The target is copper resistance protein CopC from Acidisoma, possibly just one domain of it.

Target sequence: MTIRIAAAAFAATLAFSTGAFAHAYPQTESPAKGSTIATAPTTLWIEFDDELEPAFTGMTVTDSMGMRMDSGKATVSSTDAHHLSIGLKPLAAGTYTVTWHATDTDTHKTHGSYTFTITQ

Starting minibinder, 65 residues: DEEIFYLYFGTKAFAKAGNKKAQKILKKLKKVMKKYNGDDPEDKKALLKEIAPLKKQFLKVLAEQ

Co-folded model of the target and the binder:
């Protein structure tokens, strides 16, 4: 492959980084966005509506004081590129904020946050 | 941030186009980036240090075209 072909593909990719509005956003989550649950989970996951680039996708979970309550490294499943997961430290009753950022395979970046609450 | 992003996607584009050197660089890039949490400032510093030789290799790929 010549550099002219690859350079054109590279330049075109940069010029059209917006893509046809195919941006990665959470479709389902466990715990669900805005939910109240009785049992503290040990793992949190988000199923996105588009394929993720693992190298530029991540998330954190913080308690109401802003303390990190996740394992520190989110993982995109090797068998499902829509599935982002992270381990959790033991969670007490309280409200937790999930903050995520994603890059899809078309180089589009998205970000967001949501909460869930544990009664126990 | 932008440096790693453009290196990765630039290398990926050349690898998808069949460039064998870029395919090897991409493999190494993925492995290195998997070791580090890019959201941690100390990991980011270590990551930038470890990808520097891969960046040099990719620049040689560009120059050889």
């Amino acid at each position: 492959m010549t550099i002219r072909i690859a350079a054109a593909a590279f330049a075109a990719t940069l010029a059209f980084s917006t893509g046809a509005f195919a941006h990665a956003y959470p479709q389902t989550e466990s715990p669900a966005k805005g939910s109240t649950i009785a049992t503290a989970p040990t793992t949190l996951w988000i199923e996105f509506d588009d394929e993720l680039e693992p190298a530029f996708t991540g998330m954190t979970v913080t308690d109401s004081m802003g303390m990190r309550m996740d394992s520190g490294k989110a993982t995109v499943s090797s068998t499902d590129a829509h599935h982002l997961s992270i381990g959790l430290k033991p969670l007490a009753a309280g409200t937790y904020t999930v903050t995520w950022h994603a890059t899809d395979t078309d180089t589009h970046k998205t970000h967001g946050s949501y909460t869930f609450t544990i009664t126990q | 941030d932008e440096e790693i992003f453009y290196l990765y996607f630039g290398t990926k584009a050349f690898a998808k186009a069949g460039n064998k050197k870029a395919q090897k660089i991409l493999k190494k890039l993925k492995k290195v980036m998997k070791k580090y949490n890019g959201d941690d400032p100390e990991d980011k510093k270590a990551l930038l240090k470890e990808i520097a030789p891969l960046k040099k290799q990719f620049l040689k790929v560009l120059a050889e075209q």

Every structure and outcome here comes from a computed prediction of the interface, and none has been checked by experiment.

## Design 1: F5L + G10L + A17V

All three edits put aliphatic side chains in the binder's first helix. The starting sequence has no reliable placement on CopC, so the old residues have no contacts to describe. Predicted binding is reduced. The variant cannot be placed with confidence either, which leaves the drop unexplained, and the start remains the parent sequence.

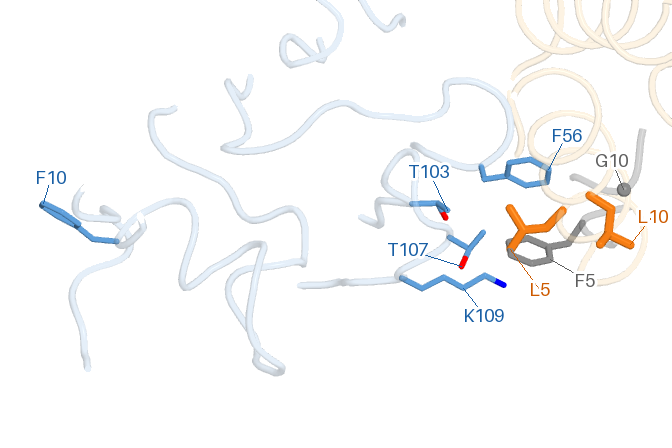
F5L and G10L near target F10, F56, T103, T107 and K109, with old side chains in gray, new ones in orange and target residues in blue. Here and below, any dashes link polar atoms that lie close in one sampled model; the text goes by what most predictions agree on, which may be fewer bonds.

## Design 2: G38Q

Binder G38, a loop residue with no assignable contacts, becomes glutamine. Predicted affinity increases sharply, and this becomes the parent sequence. The binder now has a defined position, with Q38 hydrogen bonding to the backbone of target A55. The amide probably anchors the loop, and replacing a flexible glycine may also steady it.

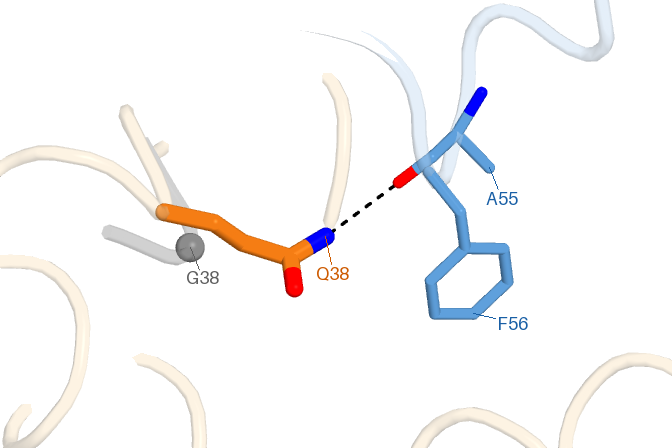
G38Q beside target A55 and F56.

## Design 3: Y8T + N37Y

Binder Y8, in the first helix, hydrogen bonds to target E53 and lies against E53, A55 and F56. Binder N37, in the loop, rests on target K73. The modelled interaction gets much weaker, and neither edit is kept.

T8 reaches only target F56. Y37 touches target G72, K73 and A74 and bonds to the A74 backbone, but binder E2, F9 and M33 lose contacts. Removing one tyrosine and making room for another could both be costly.

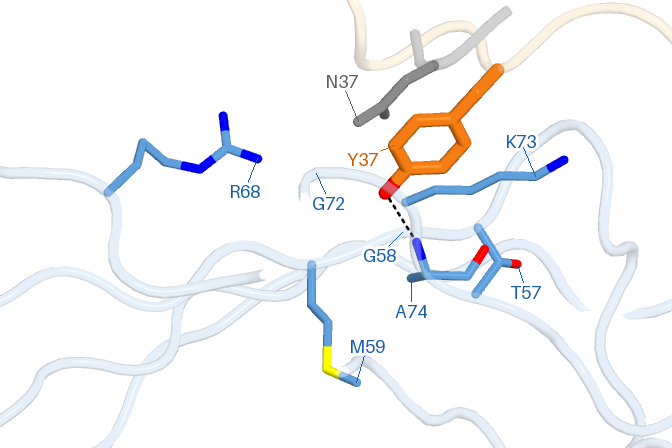
N37Y among target residues including G72, K73 and A74.

## Design 4: F5Y + F9L + K34Y

In the first helix, binder F5 touches target F56 and K109, while binder F9 meets target E53, F56, T103 and T107. Binder K34, in the second helix, hydrogen bonds through its backbone to target K73. Predicted binding is essentially unchanged, so the parent sequence stays.

The binder shifts. Y5 bonds to the target T107 backbone, L9 touches only T107, and Y34 picks up target P54 and A55. Binder K30 replaces K12 in a salt bridge with target E53. Gains and losses appear to cancel.

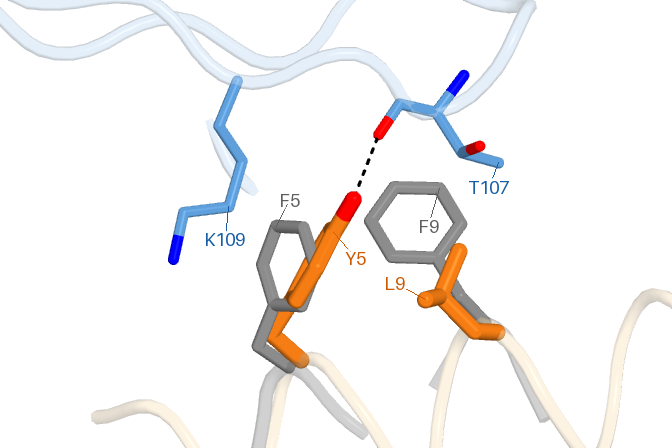
F9L and F5Y near target T107 and K109, with the old binder overlaid on the new pose.

## Design 5: E2D + M33Y + D39Q

Binder E2, in the first helix, forms a salt bridge with target K109. Binder M33, in the second, contacts target A55, F56 and K73. The binder's loop residue D39 lies against target T60 and H101, hydrogen bonding to H101 and, through its backbone, to R68.

Predicted affinity decreases steeply, and the edits are dropped. The binder no longer has a dependable placement. Disturbing the D39 network is one plausible cause, though any of the edits could contribute.

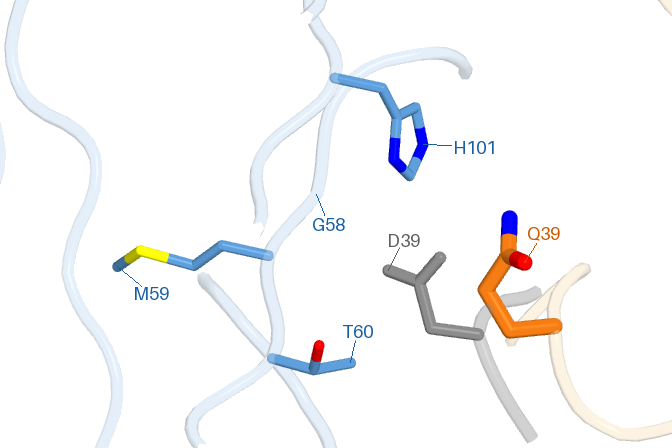
D39Q with target G58, M59, T60 and H101.

## Design 6: Q38L

Leucine replaces the binder's loop glutamine that bonds to the target A55 backbone. Predicted binding is greatly reduced, so Q38 stays. L38 touches target F56 but its side chain cannot hydrogen bond. Binder Y8 also lets go of target A55, and binder D39 of target T60 and R68. With both glycine and leucine far behind glutamine, the polar amide seems to matter more than bulk.

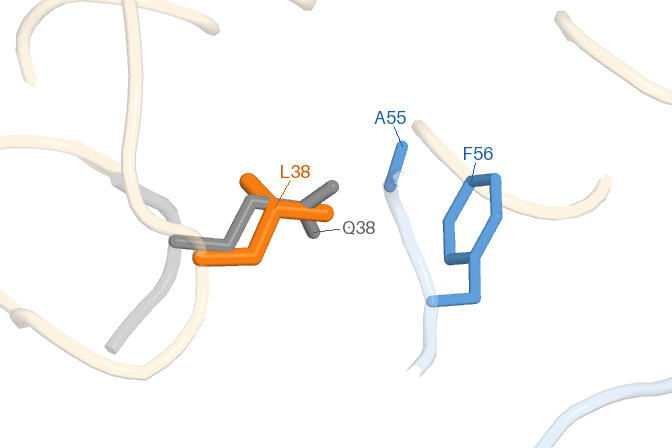
Q38L near target A55 and F56, with the old binder overlaid on the new pose.

## Design 7: E2T + F5S + D39M

Binder E2 pairs with target K109, binder F5 leans on target F56 and K109, and binder D39 engages target T60, R68 and H101. With all three replaced, the modelled interaction gets far weaker and the parent sequence stands. No trustworthy complex emerges. Two negative charges and an aromatic ring disappear together, so their effects cannot be separated.

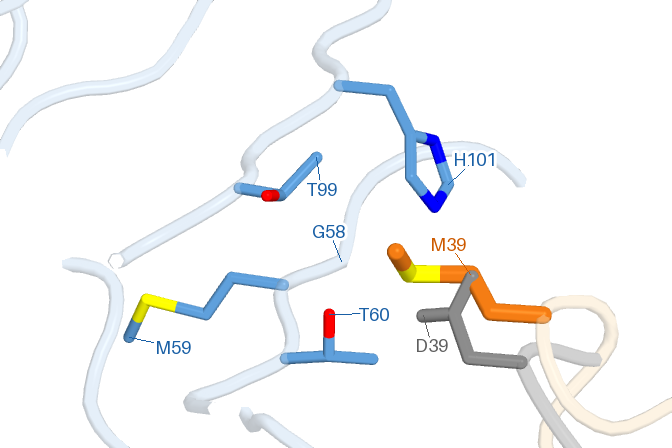
D39M near target G58, M59, T60, T99 and H101, with the variant overlaid on the earlier pose.

## Design 8: I4A + M33F

Binder I4, in the first helix, touches target F56. Binder M33 sits against target A55 and F56, its backbone bonded to K73. Predicted binding is improved, and both edits join the parent sequence.

A4 and F33 keep the same partners, while binder E2 loses its salt bridge, so the contacts alone do not explain the gain. A rigid ring may fit the A55 and F56 patch better, or alanine may relieve crowding.

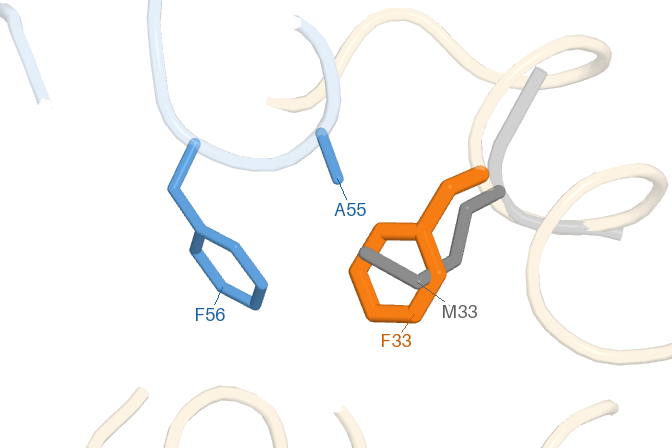
M33F beside target A55 and F56.

## Design 9: K34A

This edit trims binder K34, whose backbone bonds to target K73. Predicted affinity holds about level, and the edit is not adopted. A34 makes the same bond, which suggests that the lysine side chain adds little to the interface.

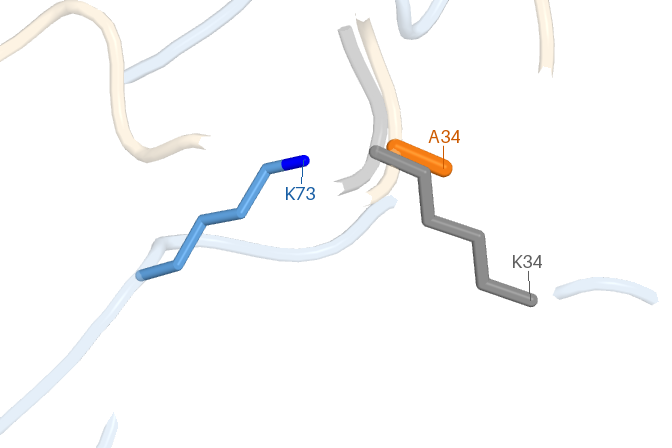
K34A next to target K73.

## Design 10: Y6Q + F33H + K34A

Binder Y6, in the first helix, has no consistent target contact. Binder F33 lies on target A55 and F56, and the backbones of binder F33 and K34 bond to target K73. The modelled interaction gets stronger, and all three edits are carried forward.

H33 keeps the old contacts and adds a hydrogen bond to the target A55 backbone. Binder Q38 now reaches the target T57 backbone and H101, and the E2 salt bridge returns. Histidine's compact, polar ring is a plausible contributor, since K34A alone is neutral, but its effect is not separated from Y6Q.

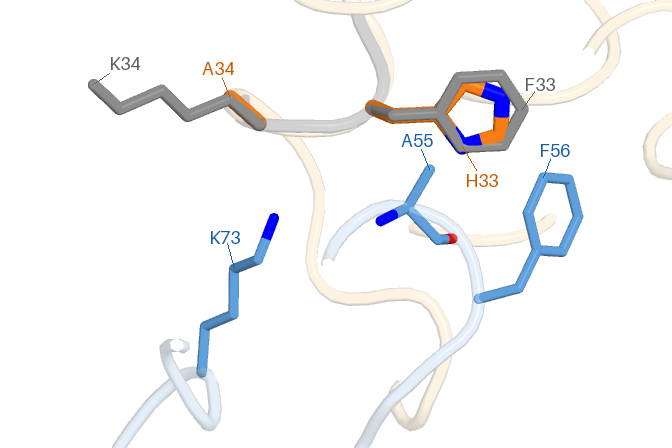
F33H and K34A near target A55, F56 and K73, with the old binder overlaid on the new pose.

## Design 11: A17V + D39I

Binder A17, in the first helix, makes no lasting contact. Binder D39 now bonds to the target M59 backbone as well as engaging T60, R68 and H101. A large decrease in predicted affinity follows, and both edits are discarded.

The binder cannot be positioned reliably, as in the other designs that replace D39. Isoleucine's side chain cannot make aspartate's hydrogen bonds, making it the likelier cause, although A17V is not cleared.

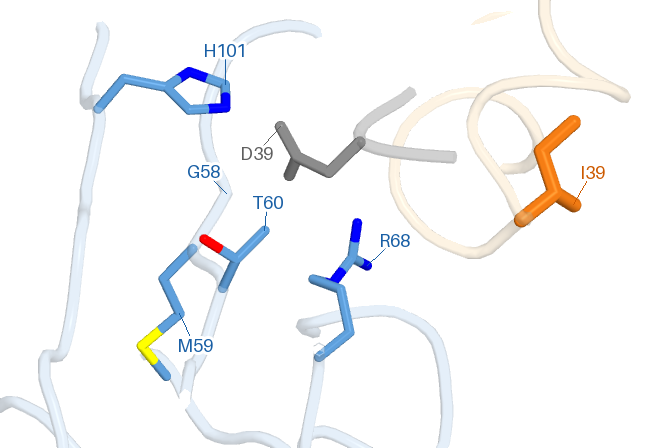
D39I near target G58, M59, T60, R68 and H101, with the variant overlaid on the earlier pose.

## Design 12: E2R + A34R + E64A

Binder E2 pairs with target K109, and the backbone of binder A34 bonds to target K73. Binder E64, in the third helix, has no regular target partner. Predicted binding is about the same, and the parent sequence is retained.

R2 loses the salt bridge, R34 keeps the backbone bond and A64 stays uninvolved, while binder Q38 gains contact with target F56. The salt bridge looks dispensable.

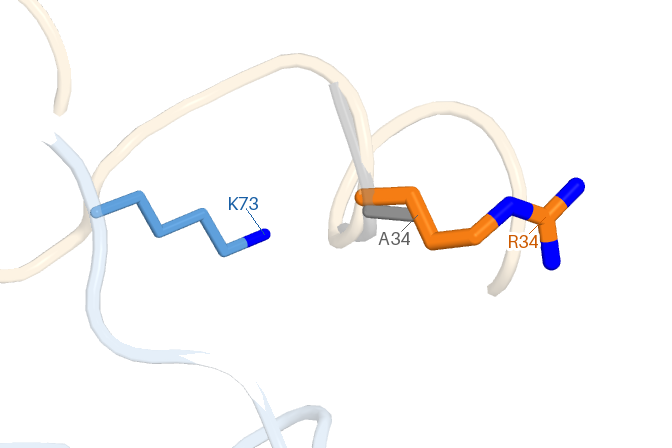
A34R next to target K73.

## Design 13: H33S + Y36R

Binder H33 covers target A55 and F56 and bonds to the A55 backbone. Both it and the binder's loop residue Y36 bond to target K73 through their backbones. Predicted affinity decreases, and neither edit is kept.

The K73 bonds survive, but S33, while still touching A55, loses the hydrogen bond to it and the F56 contact. Serine is probably too short, though losing the Y36 ring may also count.

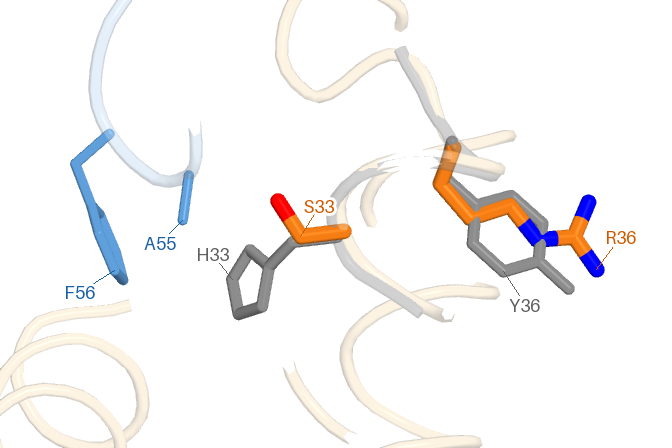
H33S and Y36R with target A55 and F56.

## Design 14: F5W + H33W

Tryptophan replaces binder F5, which now nestles against target F56, T103, T107 and K109, and binder H33, which contacts target A55, F56 and K73. The modelled interaction gets weaker, leaving the parent sequence in place.

W33 preserves histidine's contacts, but W5 misses target T103. Binder A4 leaves target F56, and binder Q38 trades target H101 for a bond to the P54 backbone. The larger rings may nudge their neighbours out of position.

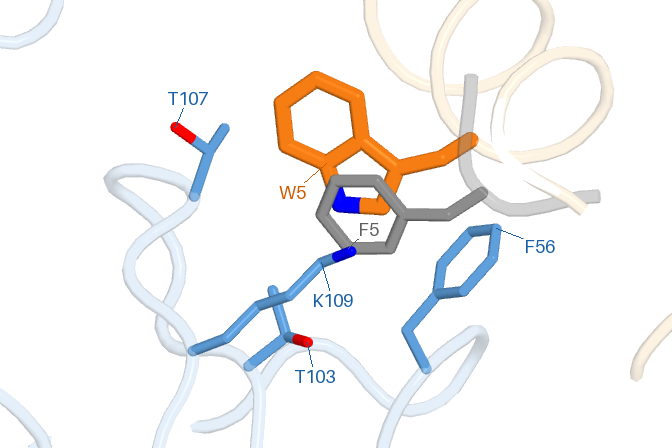
F5W against target F56, T103, T107 and K109.

## Design 15: F14Y

Binder F14, in the first helix, only grazes target A6 and A9. Adding a hydroxyl leaves predicted binding effectively unchanged, and F14 stays. Y14 has no persistent contact, as might be expected at the fringe of the interface.

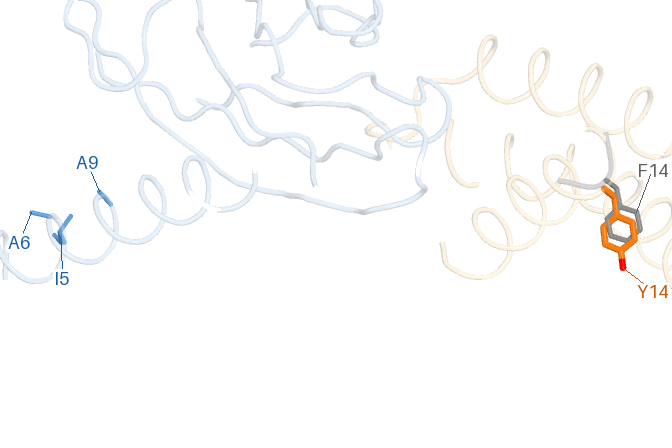
F14Y near target I5, A6 and A9.

## Design 16: A4G + F5T + F14W

Binder A4 touches target F56, binder F5 spans target F56, T103, T107 and K109, and binder F14 brushes target A6 and A9. Predicted binding is reduced, and the edits are set aside.

G4 hardly reaches F56, T5 keeps only K109, now with a hydrogen bond, and W14 finds no stable partner. The E2 salt bridge also goes. Lost nonpolar contact around target F56 is a likely reason, and glycine may loosen the helix.

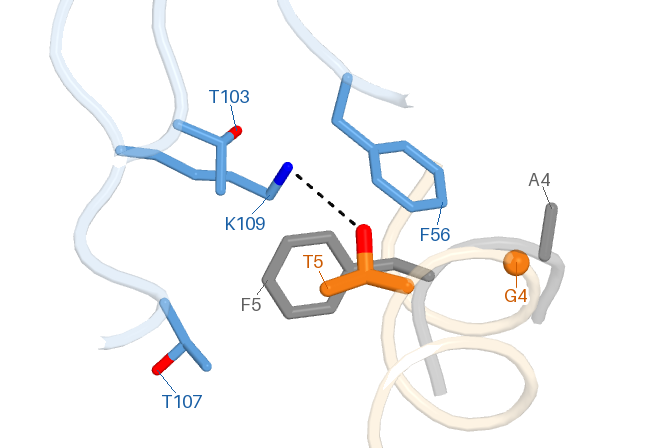
F5T and A4G with target F56, T103, T107 and K109.

## Design 17: F5W + N37Q

These edits enlarge binder F5, on target F56, T103, T107 and K109, and lengthen binder N37, on target K73. Predicted affinity decreases greatly, and the parent sequence stands.

W5 again misses T103. Q37 reaches target G72 and bonds to the A74 backbone, but binder H33 and Y36 lose their backbone bonds to K73, and E2 its salt bridge. This resembles the design containing N37Y, suggesting that a larger residue here distorts the loop, though neither edit is tested alone.

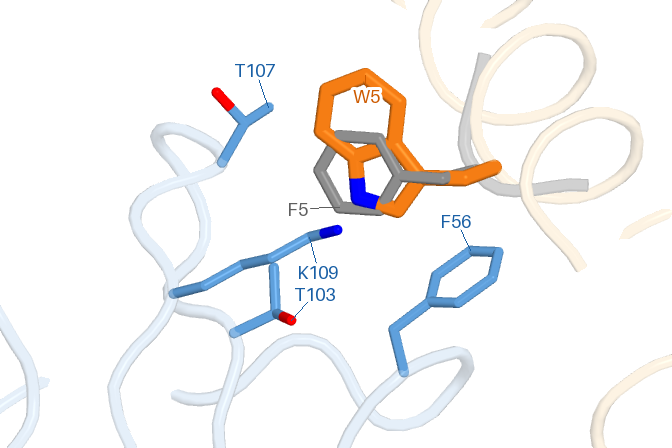
F5W beside target F56, T103, T107 and K109.

## What CopC wants from a binder

Design 10 is the best of the series, with far stronger predicted binding than the start. Relative to that sequence, it carries I4A + Y6Q + M33H + K34A + G38Q.

Final sequence: DEEAFQLYFGTKAFAKAGNKKAQKILKKLKKVHAKYNQDDPEDKKALLKEIAPLKKQFLKVLAEQ

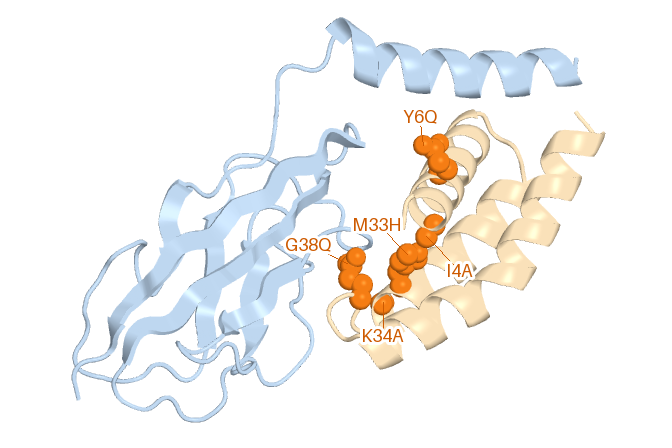
The final complex, with the target in pale blue, the binder in pale orange and side chains that differ from the start as orange spheres.

The predictions favor an aromatic face on the binder's first helix. Binder F5, Y8 and F9, joined by the small A4, gather around target F56, and both phenylalanines extend to target T103 and T107. Target E53 takes a hydrogen bond from binder Y8 and a salt bridge from binder K12.

They also favor a polar binder loop. Q38 has the clearest support, from single edits, and bonds to the backbones of target A55 and T57. Binder D39 links to target M59, T60, R68 and H101, and every design replacing it fares far worse, though always alongside other edits. At binder position 33, a modest ring that can hydrogen bond appears to suit target A55 and F56. The backbones of binder residues 33, 34 and 36 hold target K73, with N37 alongside.

Binder positions 2, 14, 34 and 64 tolerate some variation. The predictions argue against glycine or leucine at 38 and, less directly, against replacing D39, enlarging N37, shrinking the aromatics at 5 and 8, or using serine or tryptophan at 5 or 33.